User: The target is an XRE family transcriptional regulator from Aurantimonadaceae, possibly just one domain, and the binder is a nanobody.

Target: MTAADVRQILAAACRTAGSAKAWAAANGCSPSYVAEVLAGTRDPGPKILDGLGVEKVVGYRRVTCPE

Starting nanobody: QVQLQESGGGLVQAGGSLRLSCAASERISDDTVMGWFRQGPGKEREFAAAIFLIVGYTYYADSVKGRFTISRDNDKNTVYLQMNSLKPDDTAVYYCAALPIDHRFRVSDESSYDYWGQGTQVTVSS

Predicted structure:
């Protein structure tokens, strides 16, 4: 699973939650971090992968979620 | 409200193959994960396979990796589970399920799936 795949899944989750801010709040991430991942300026880290339920299917790097 | 109907179950000899189908009553949004779960005799229902419709990514339980393949028909509201190299331990009722992607979910967690079929029996004889 690529970072681009994760971004598409994240965008769908944010649509269902009503906004990137709403999704971030529900998943313990900062809204700015989620916005940066959606924009492609930052790779999805463990909190985003866990919030989308894909952490175990994606090799992830050790990154600090700004939350 | 979407309704799911499984078909293709039956009796098959060990080492054989079977293809299950899951037909949806209406178009399934690409913002959906489609999954297959199974429940063997005297066991709890367990995750087998899922496909993220938005990206086509597939995910499998360790017990079925390399033997089962989940796929979709791009022109129809149908998801398939191709089961190869079947073993008696694969004997179960197989359920199709749909997970609308929302703010939080787990692909392998049955509680994340909102819509369920009635199940189809697969029996693998030795």
């Amino acid at each position: 699973m690529t970072a681009a795949d994760v971004r598409q899944i994240l965008a769908a989750a944010c649509r269902t939650a009503g906004s990137a801010k709403a999704w971030a709040a529900a998943n313990g991430c900062s809204p700015s971090y989620v916005a940066e991942v959606l924009a492609g300026t930052r790779d999805p880290g463990p909190k985003i992968l866990d919030g989308l339920g894909v952490e175990k299917v994606v090799g992830y790097r050790r990154v600090t979620c700004p939350e | 409200q979407v309704q799911l109907q499984e078909s293709g179950g039956g009796l098959v000899q060990a080492g054989g193959s079977l293809r299950l189908s899951c037909a949806a009553s209406e178009r399934i949004s690409d913002d959906t994960v489609m999954g297959w779960f199974r429940q063997g005799p005297g066991k709890e229902r367990e995750f087998a396979a899922a496909i993220f419709l938005i990206v086509g990514y597939t995910y499998y339980a360790d017990s079925v990796k390399g033997r089962f393949t989940i796929s979709r028909d791009n022109d129809k509201n149908t998801v398939y589970l191709q089961m190869n190299s079947l073993k008696p331990d694969d004997t179960a009722v197989y359920y199709c399920a749909a997970l609308p992607i929302d703010h939080r979910f787990r692909v392998s967690d049955e509680s994340s799936y909102d819509y369920w079929g009635q199940g189809t029996q697969v029996t693998v004889s030795s």

How does it sit?

Reply: All structures and binding effects here come from computational prediction, not laboratory testing. Numbering is sequential along each chain, not by an antibody scheme.

The binder's CDR1 pairs Asp31 with target Arg15. CDR2 covers target Met1, Val54, Val57 and a helical stretch including Asp5, Gln8 and Ile9. CDR3 reaches from target Ala12 and Trp23 to Leu52, with binder Arg104 and Arg106 forming salt bridges to target Asp50.

User: In the binder's CDR2, Phe52 touches target Met1, Ile9 and Val54, while Tyr57 touches target Met1 and Val57, hydrogen-bonding to the latter's backbone. Is the effect of Phe52 to Leu with Tyr57 to Glu positive, negative or null?

Reply: Negative, by prediction, and the candidate cannot be placed reliably. Losing two rings and adding charge beside a nonpolar surface may explain it, though the substitutions are not separated. The starting design stays.

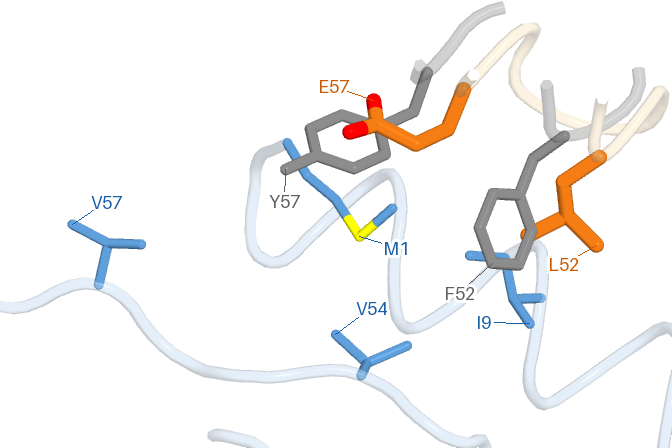
Phe52 to Leu and Tyr57 to Glu near target Met1, Ile9, Val54 and Val57, with old side chains gray, new ones orange and target residues blue. Here and below, any dashes link polar atoms that lie close in one sampled model; the description keeps to bonds found in a majority of the models.

User: In CDR3, Asp102 grazes target Ala13, Thr16 and Trp23, and Asp109 makes no lasting contact. What are Asp102 to Tyr and Asp109 to Asn likely to do to binding?

Reply: Likely enhance it greatly, making this the best design so far. Tyr102 lies against target Thr16, Ala17 and Trp23, with a backbone hydrogen bond to Trp23, while Asn109 remains uninvolved. A ring plausibly suits this largely nonpolar patch better than a carboxylate, but neither substitution is tested alone.

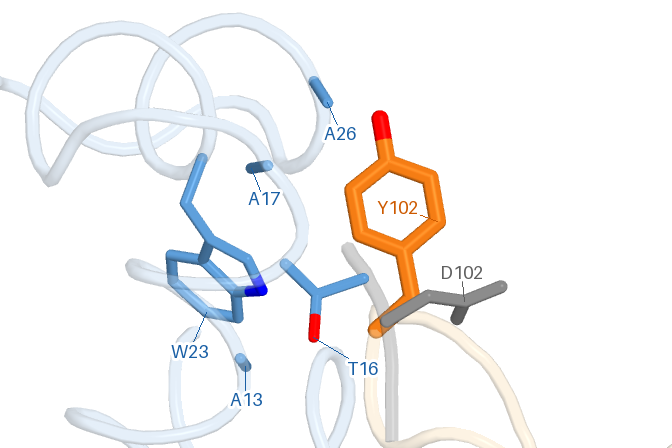
Asp102 to Tyr near target Thr16, Ala17 and Trp23.

User: Pro100, in CDR3, has no consistent target contact. Should Pro100 to Arg be considered a gain-of-binding variant?

Reply: No, it is predicted to lose binding and is dropped. Arginine only brushes target Thr16, and binder Tyr102 stops resting on target Trp23. Proline's rigidity may help shape the loop.

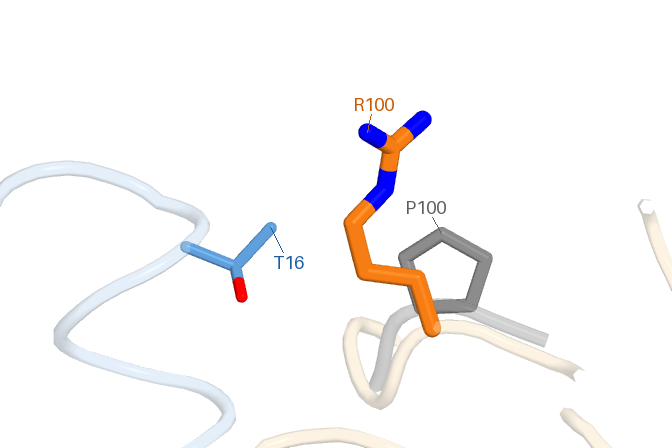
Pro100 to Arg near target Thr16.

User: Tyr102 covers target Thr16, Ala17 and Trp23, and CDR3's Arg106 pairs with target Asp50 and touches Gly53. Do Tyr102 to Phe and Arg106 to Tyr make the association less stable?

Reply: Yes, much less stable in the prediction, with no dependable placement, so neither is kept. Removing the salt bridge is a plausible cause, but the lost hydroxyl could also matter.

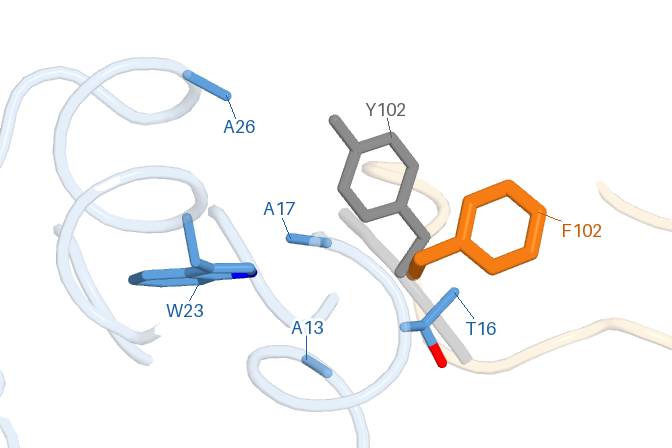
Tyr102 to Phe near target Thr16, Ala17 and Trp23.

User: Phe52 sits among target Met1, Ile9 and Val54. What happens to affinity when Phe52 to Trp is introduced alone?

Reply: Predicted affinity falls sharply, and phenylalanine stays. The complex is too uncertain to interpret, though the larger ring may not fit.

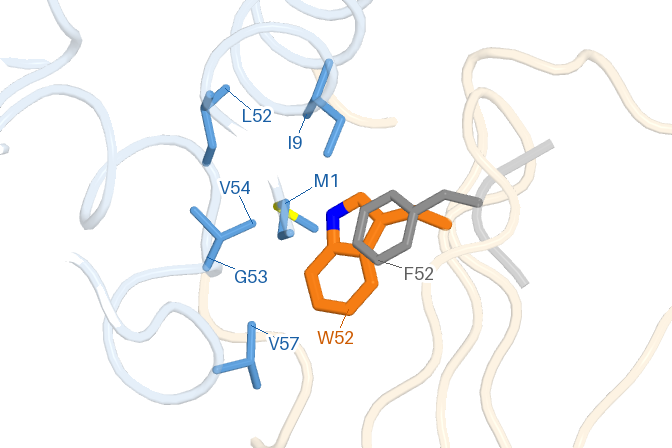
Phe52 to Trp near target Met1, Ile9 and Val54.

User: CDR3's Arg104 now makes a backbone-to-backbone hydrogen bond with target Gly51. Is binding preserved with Arg104 to Met?

Reply: No, predicted binding is greatly reduced, no convincing arrangement emerges, and arginine stays. Methionine could make the same backbone bond, so that contact does not explain the loss.

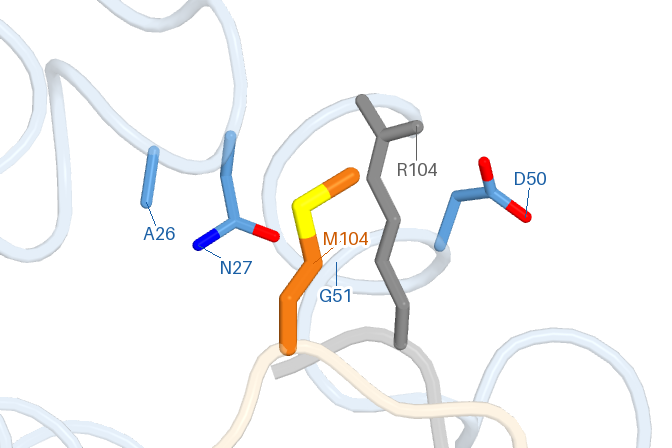
Arg104 to Met near target Asp50 and Gly51.

User: CDR3's Ile101 nestles against target Ile9, Ala12 and Ala13, its backbone bonding to Thr16. Is the effect of Ile101 to Phe positive, negative or null?

Reply: Strongly negative in the prediction, so it is discarded. Phenylalanine touches only target Thr16, and neighboring Tyr102 loses its hold on target Ala17 and its bond to Trp23. The ring is probably too bulky to lie so close to the helix.

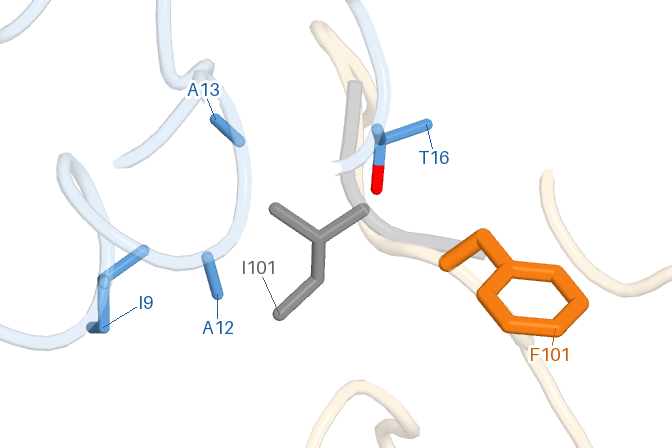
Ile101 to Phe near target Ile9, Ala12, Ala13 and Thr16.

User: CDR2's Tyr59 leans on target Val57. What's Tyr59 to Phe likely to do to binding?

Reply: Likely enhance it substantially, and this becomes the best design so far. The ring still meets target Val57. Binder Tyr102 adds target Ala26 and binder Arg106 bonds to target Asp50's backbone, although binder Ile101 and His103 lose target Ile9 and Asn27, respectively. Valine's nonpolar side chain may favor a ring without a hydroxyl.

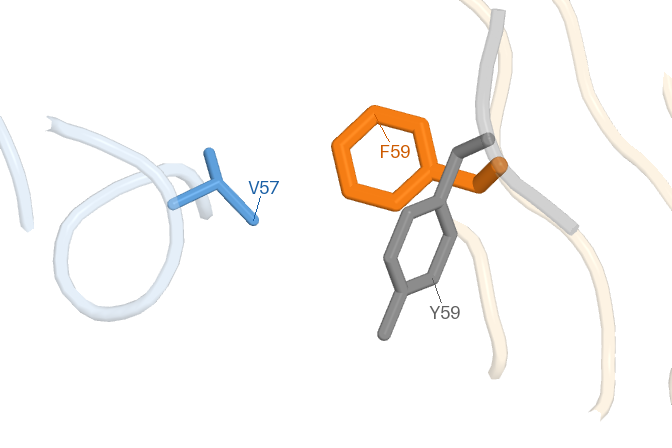
Tyr59 to Phe beside target Val57.

User: Arg104 bonds to target Gly51, and its CDR3 neighbor Phe105 rests on target Leu52. Should Arg104 to Tyr with Phe105 to Tyr be considered a gain-of-binding variant?

Reply: No, it is predicted to lose heavily and is rejected. Without a trustworthy structure, the cause is unclear, though this again removes Arg104.

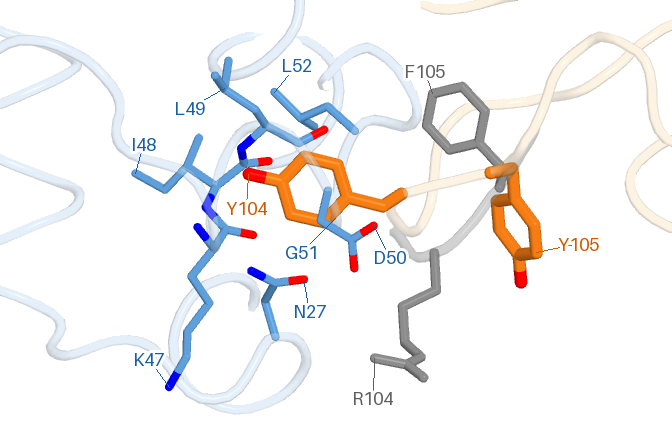
Arg104 to Tyr and Phe105 to Tyr, laid onto the earlier design's pose, near target Asp50, Gly51 and Leu52.

User: With Phe59 in place, Phe52 touches target Ile9 and Val54. Does Phe52 to Trp make this association less stable?

Reply: Yes, far less stable by prediction, again without a settled position, so Phe52 remains. The repeat supports a size limit here.

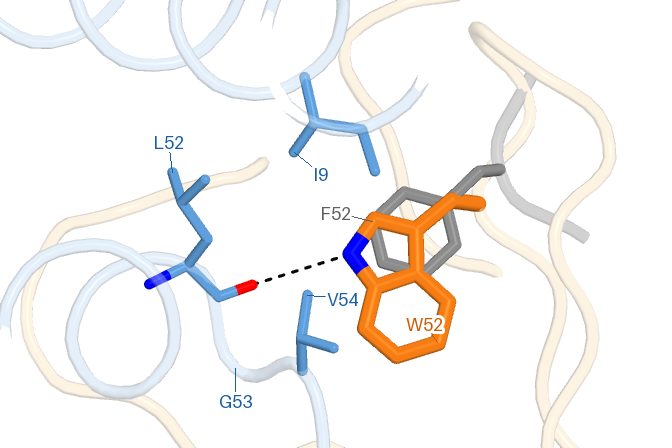
Phe52 to Trp near target Ile9 and Val54.

User: CDR2's Ile54 contacts target Gln8 and Ile9, and Phe105 contacts target Leu52. What happens to affinity with Ile54 to Leu and Phe105 to Trp?

Reply: Computed affinity falls steeply, and both are dropped. The binder finds no clear position. Altered branching or added bulk could each disturb the fit.

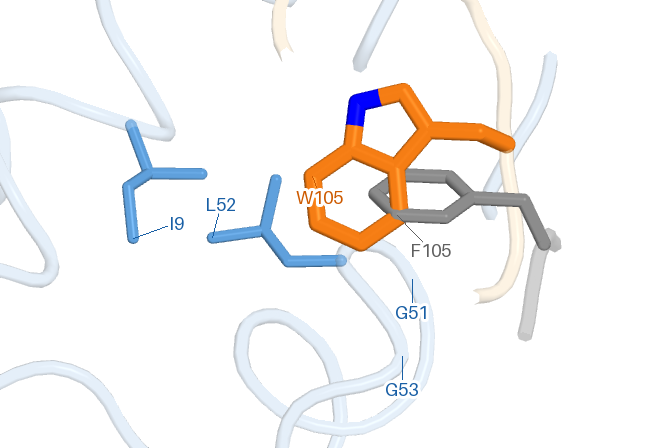
Phe105 to Trp near target Ile9 and Leu52.

User: Is binding preserved if Phe105 to His is the only substitution at that contact with target Leu52?

Reply: No, predicted binding is reduced, so phenylalanine stays. Histidine only skims target Leu52 and Gly53, while binder His103 trades target Trp23 and Ala26 for Asn27. A smaller, polar ring probably covers leucine less well.

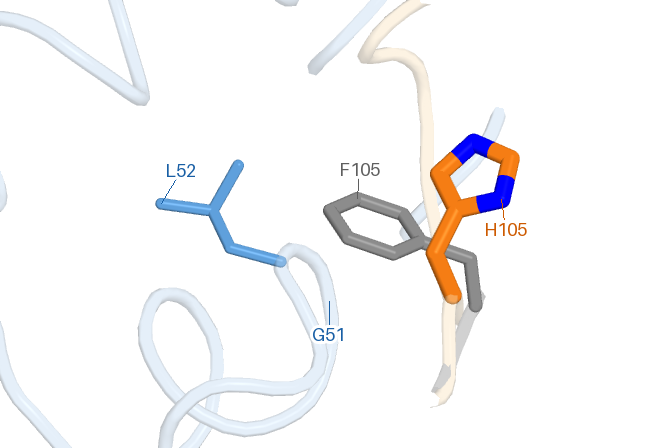
Phe105 to His near target Gly51 and Leu52.

User: Tyr102 spans target Thr16, Ala17, Trp23 and Ala26, and Phe105 meets target Leu52. Is the effect of Tyr102 to Glu with Phe105 to Met positive, negative or null?

Reply: Very negative, as modelled, with no credible complex, so neither is kept. Two rings disappear and an acid returns to position 102; either change could be responsible.

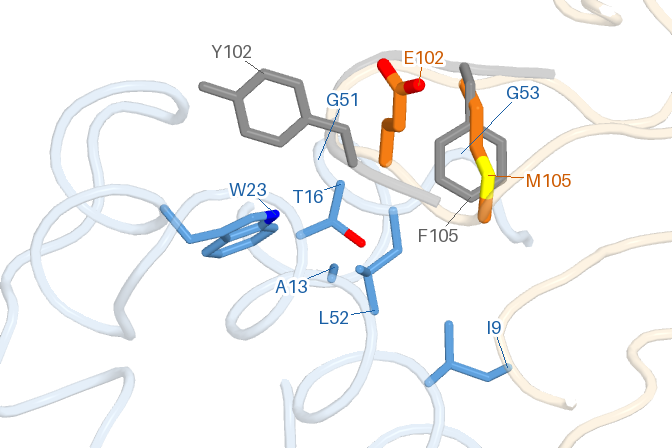
Tyr102 to Glu and Phe105 to Met near target Thr16, Trp23 and Leu52.

User: What's Phe105 to Trp likely to do alone, replacing the ring on target Leu52?

Reply: Likely diminish binding severely, so it is set aside. Tryptophan still reaches target Leu52, but binder Tyr102 loses its packing against target Ala17, Trp23 and Ala26. The extra bulk seems to displace the loop.

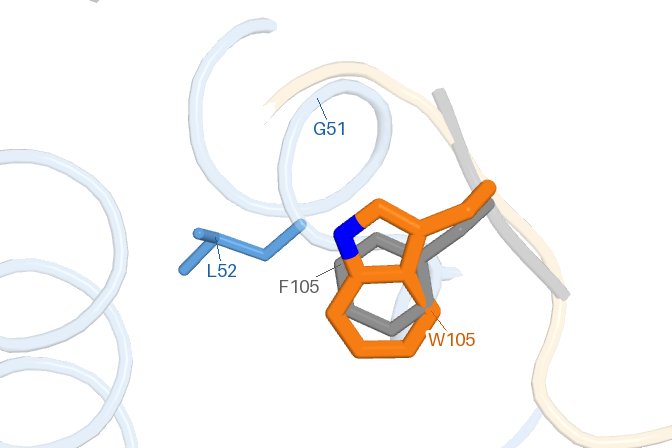
Phe105 to Trp near target Gly51 and Leu52.

User: Phe52 touches target Ile9 and Val54, and Tyr102 covers the patch around target Trp23. Should Phe52 to Leu with Tyr102 to Leu be considered a gain-of-binding variant?

Reply: No, the predicted loss is large, and both rings stay. The binder shifts: its Leu52 keeps only target Ile9, its Leu102 keeps target Thr16, Ala17 and the backbone bond to Trp23, and its Phe59 leaves target Val57. Leucine may be too small at either position.

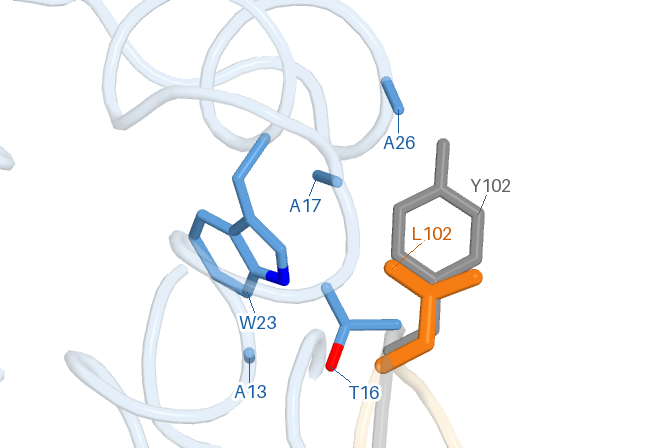
Tyr102 to Leu near target Thr16, Ala17, Trp23 and Ala26.

User: Phe59 lies against target Val57. Does Phe59 to Met make the association less stable?

Reply: Yes, the modelled association is much less stable, so Phe59 stays. Methionine holds no lasting contact, and binder Tyr102 loses target Ala17 and Trp23, despite new backbone bonds from binder His103. Position 59 apparently needs a ring as well as nonpolar character.

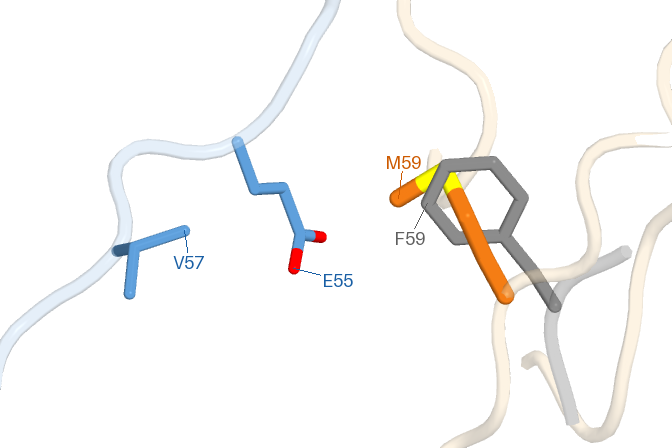
Phe59 to Met near target Glu55 and Val57.

User: Phe105 rests on target Leu52. What happens to affinity with Phe105 to Tyr alone?

Reply: Predicted affinity drops sharply, and the candidate is discarded. Tyrosine keeps the contact and adds a hydrogen bond to target Leu52's backbone, yet binder Tyr102 loses target Ala17 and Trp23. Accommodating the hydroxyl may pull the loop out of place.

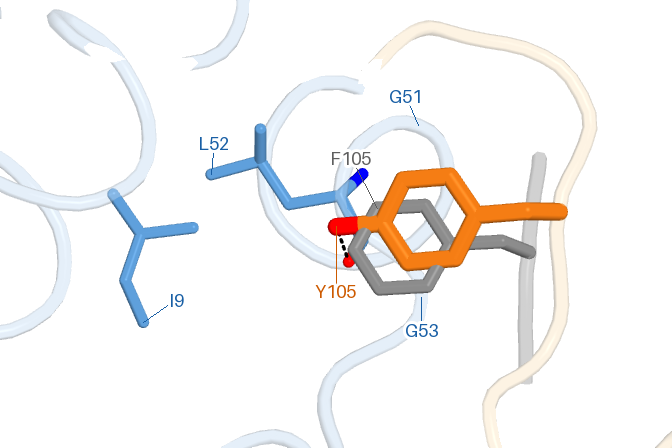
Phe105 to Tyr near target Gly51, Leu52 and Gly53.

User: CDR3's His103 touches target Trp23 and Ala26. Is binding preserved with His103 to Leu?

Reply: Preserved and improved, by prediction, making this the best design so far. Leucine keeps both contacts and adds target Asn27. Binder Phe52 regains target Met1, while binder Tyr102 gives up target Ala26. A nonpolar side chain probably suits the tryptophan and alanine better.

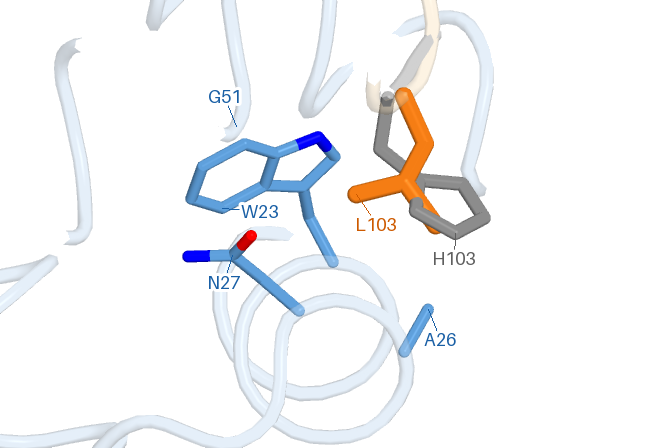
His103 to Leu near target Trp23, Ala26 and Asn27.

User: Which design is best overall?

Reply: The one carrying Tyr59 to Phe, Asp102 to Tyr, His103 to Leu and Asp109 to Asn. It is predicted to bind far better than the start, with a confidently modelled interface.

Final nanobody: QVQLQESGGGLVQAGGSLRLSCAASERISDDTVMGWFRQGPGKEREFAAAIFLIVGYTFYADSVKGRFTISRDNDKNTVYLQMNSLKPDDTAVYYCAALPIYLRFRVSNESSYDYWGQGTQVTVSS

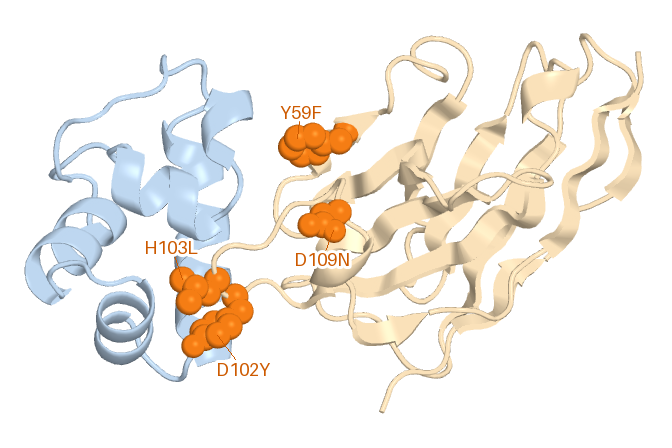
The whole final complex, target pale blue and binder pale orange, with side chains that differ from the start as orange spheres.

User: What does this target want from a binder?

Reply: The predictions favor closely fitted, mostly nonpolar side chains. In CDR2, that means Phe52 against target Met1 and Ile9, and Phe59 against target Val57. In CDR3, it means compact Ile101 against target Ala12 and Ala13, Tyr102 and Leu103 around target Trp23, and Phe105 on target Leu52. Tyr102's support comes only from paired substitutions, though many weaker candidates disturb its contacts.

The favored design also retains salt bridges from binder Asp31 to target Arg15, which is never varied, and from binder Arg106 to target Asp50. Binder Pro100 and Arg104 appear worth keeping, even though Arg104 ends up near the like-charged target Lys47.

The predictions disfavor extra bulk at binder positions 52, 101 and 105, polar rings at 105, and losing the ring at 59. A new hydrogen bond does not appear to repay lost packing elsewhere in the loop.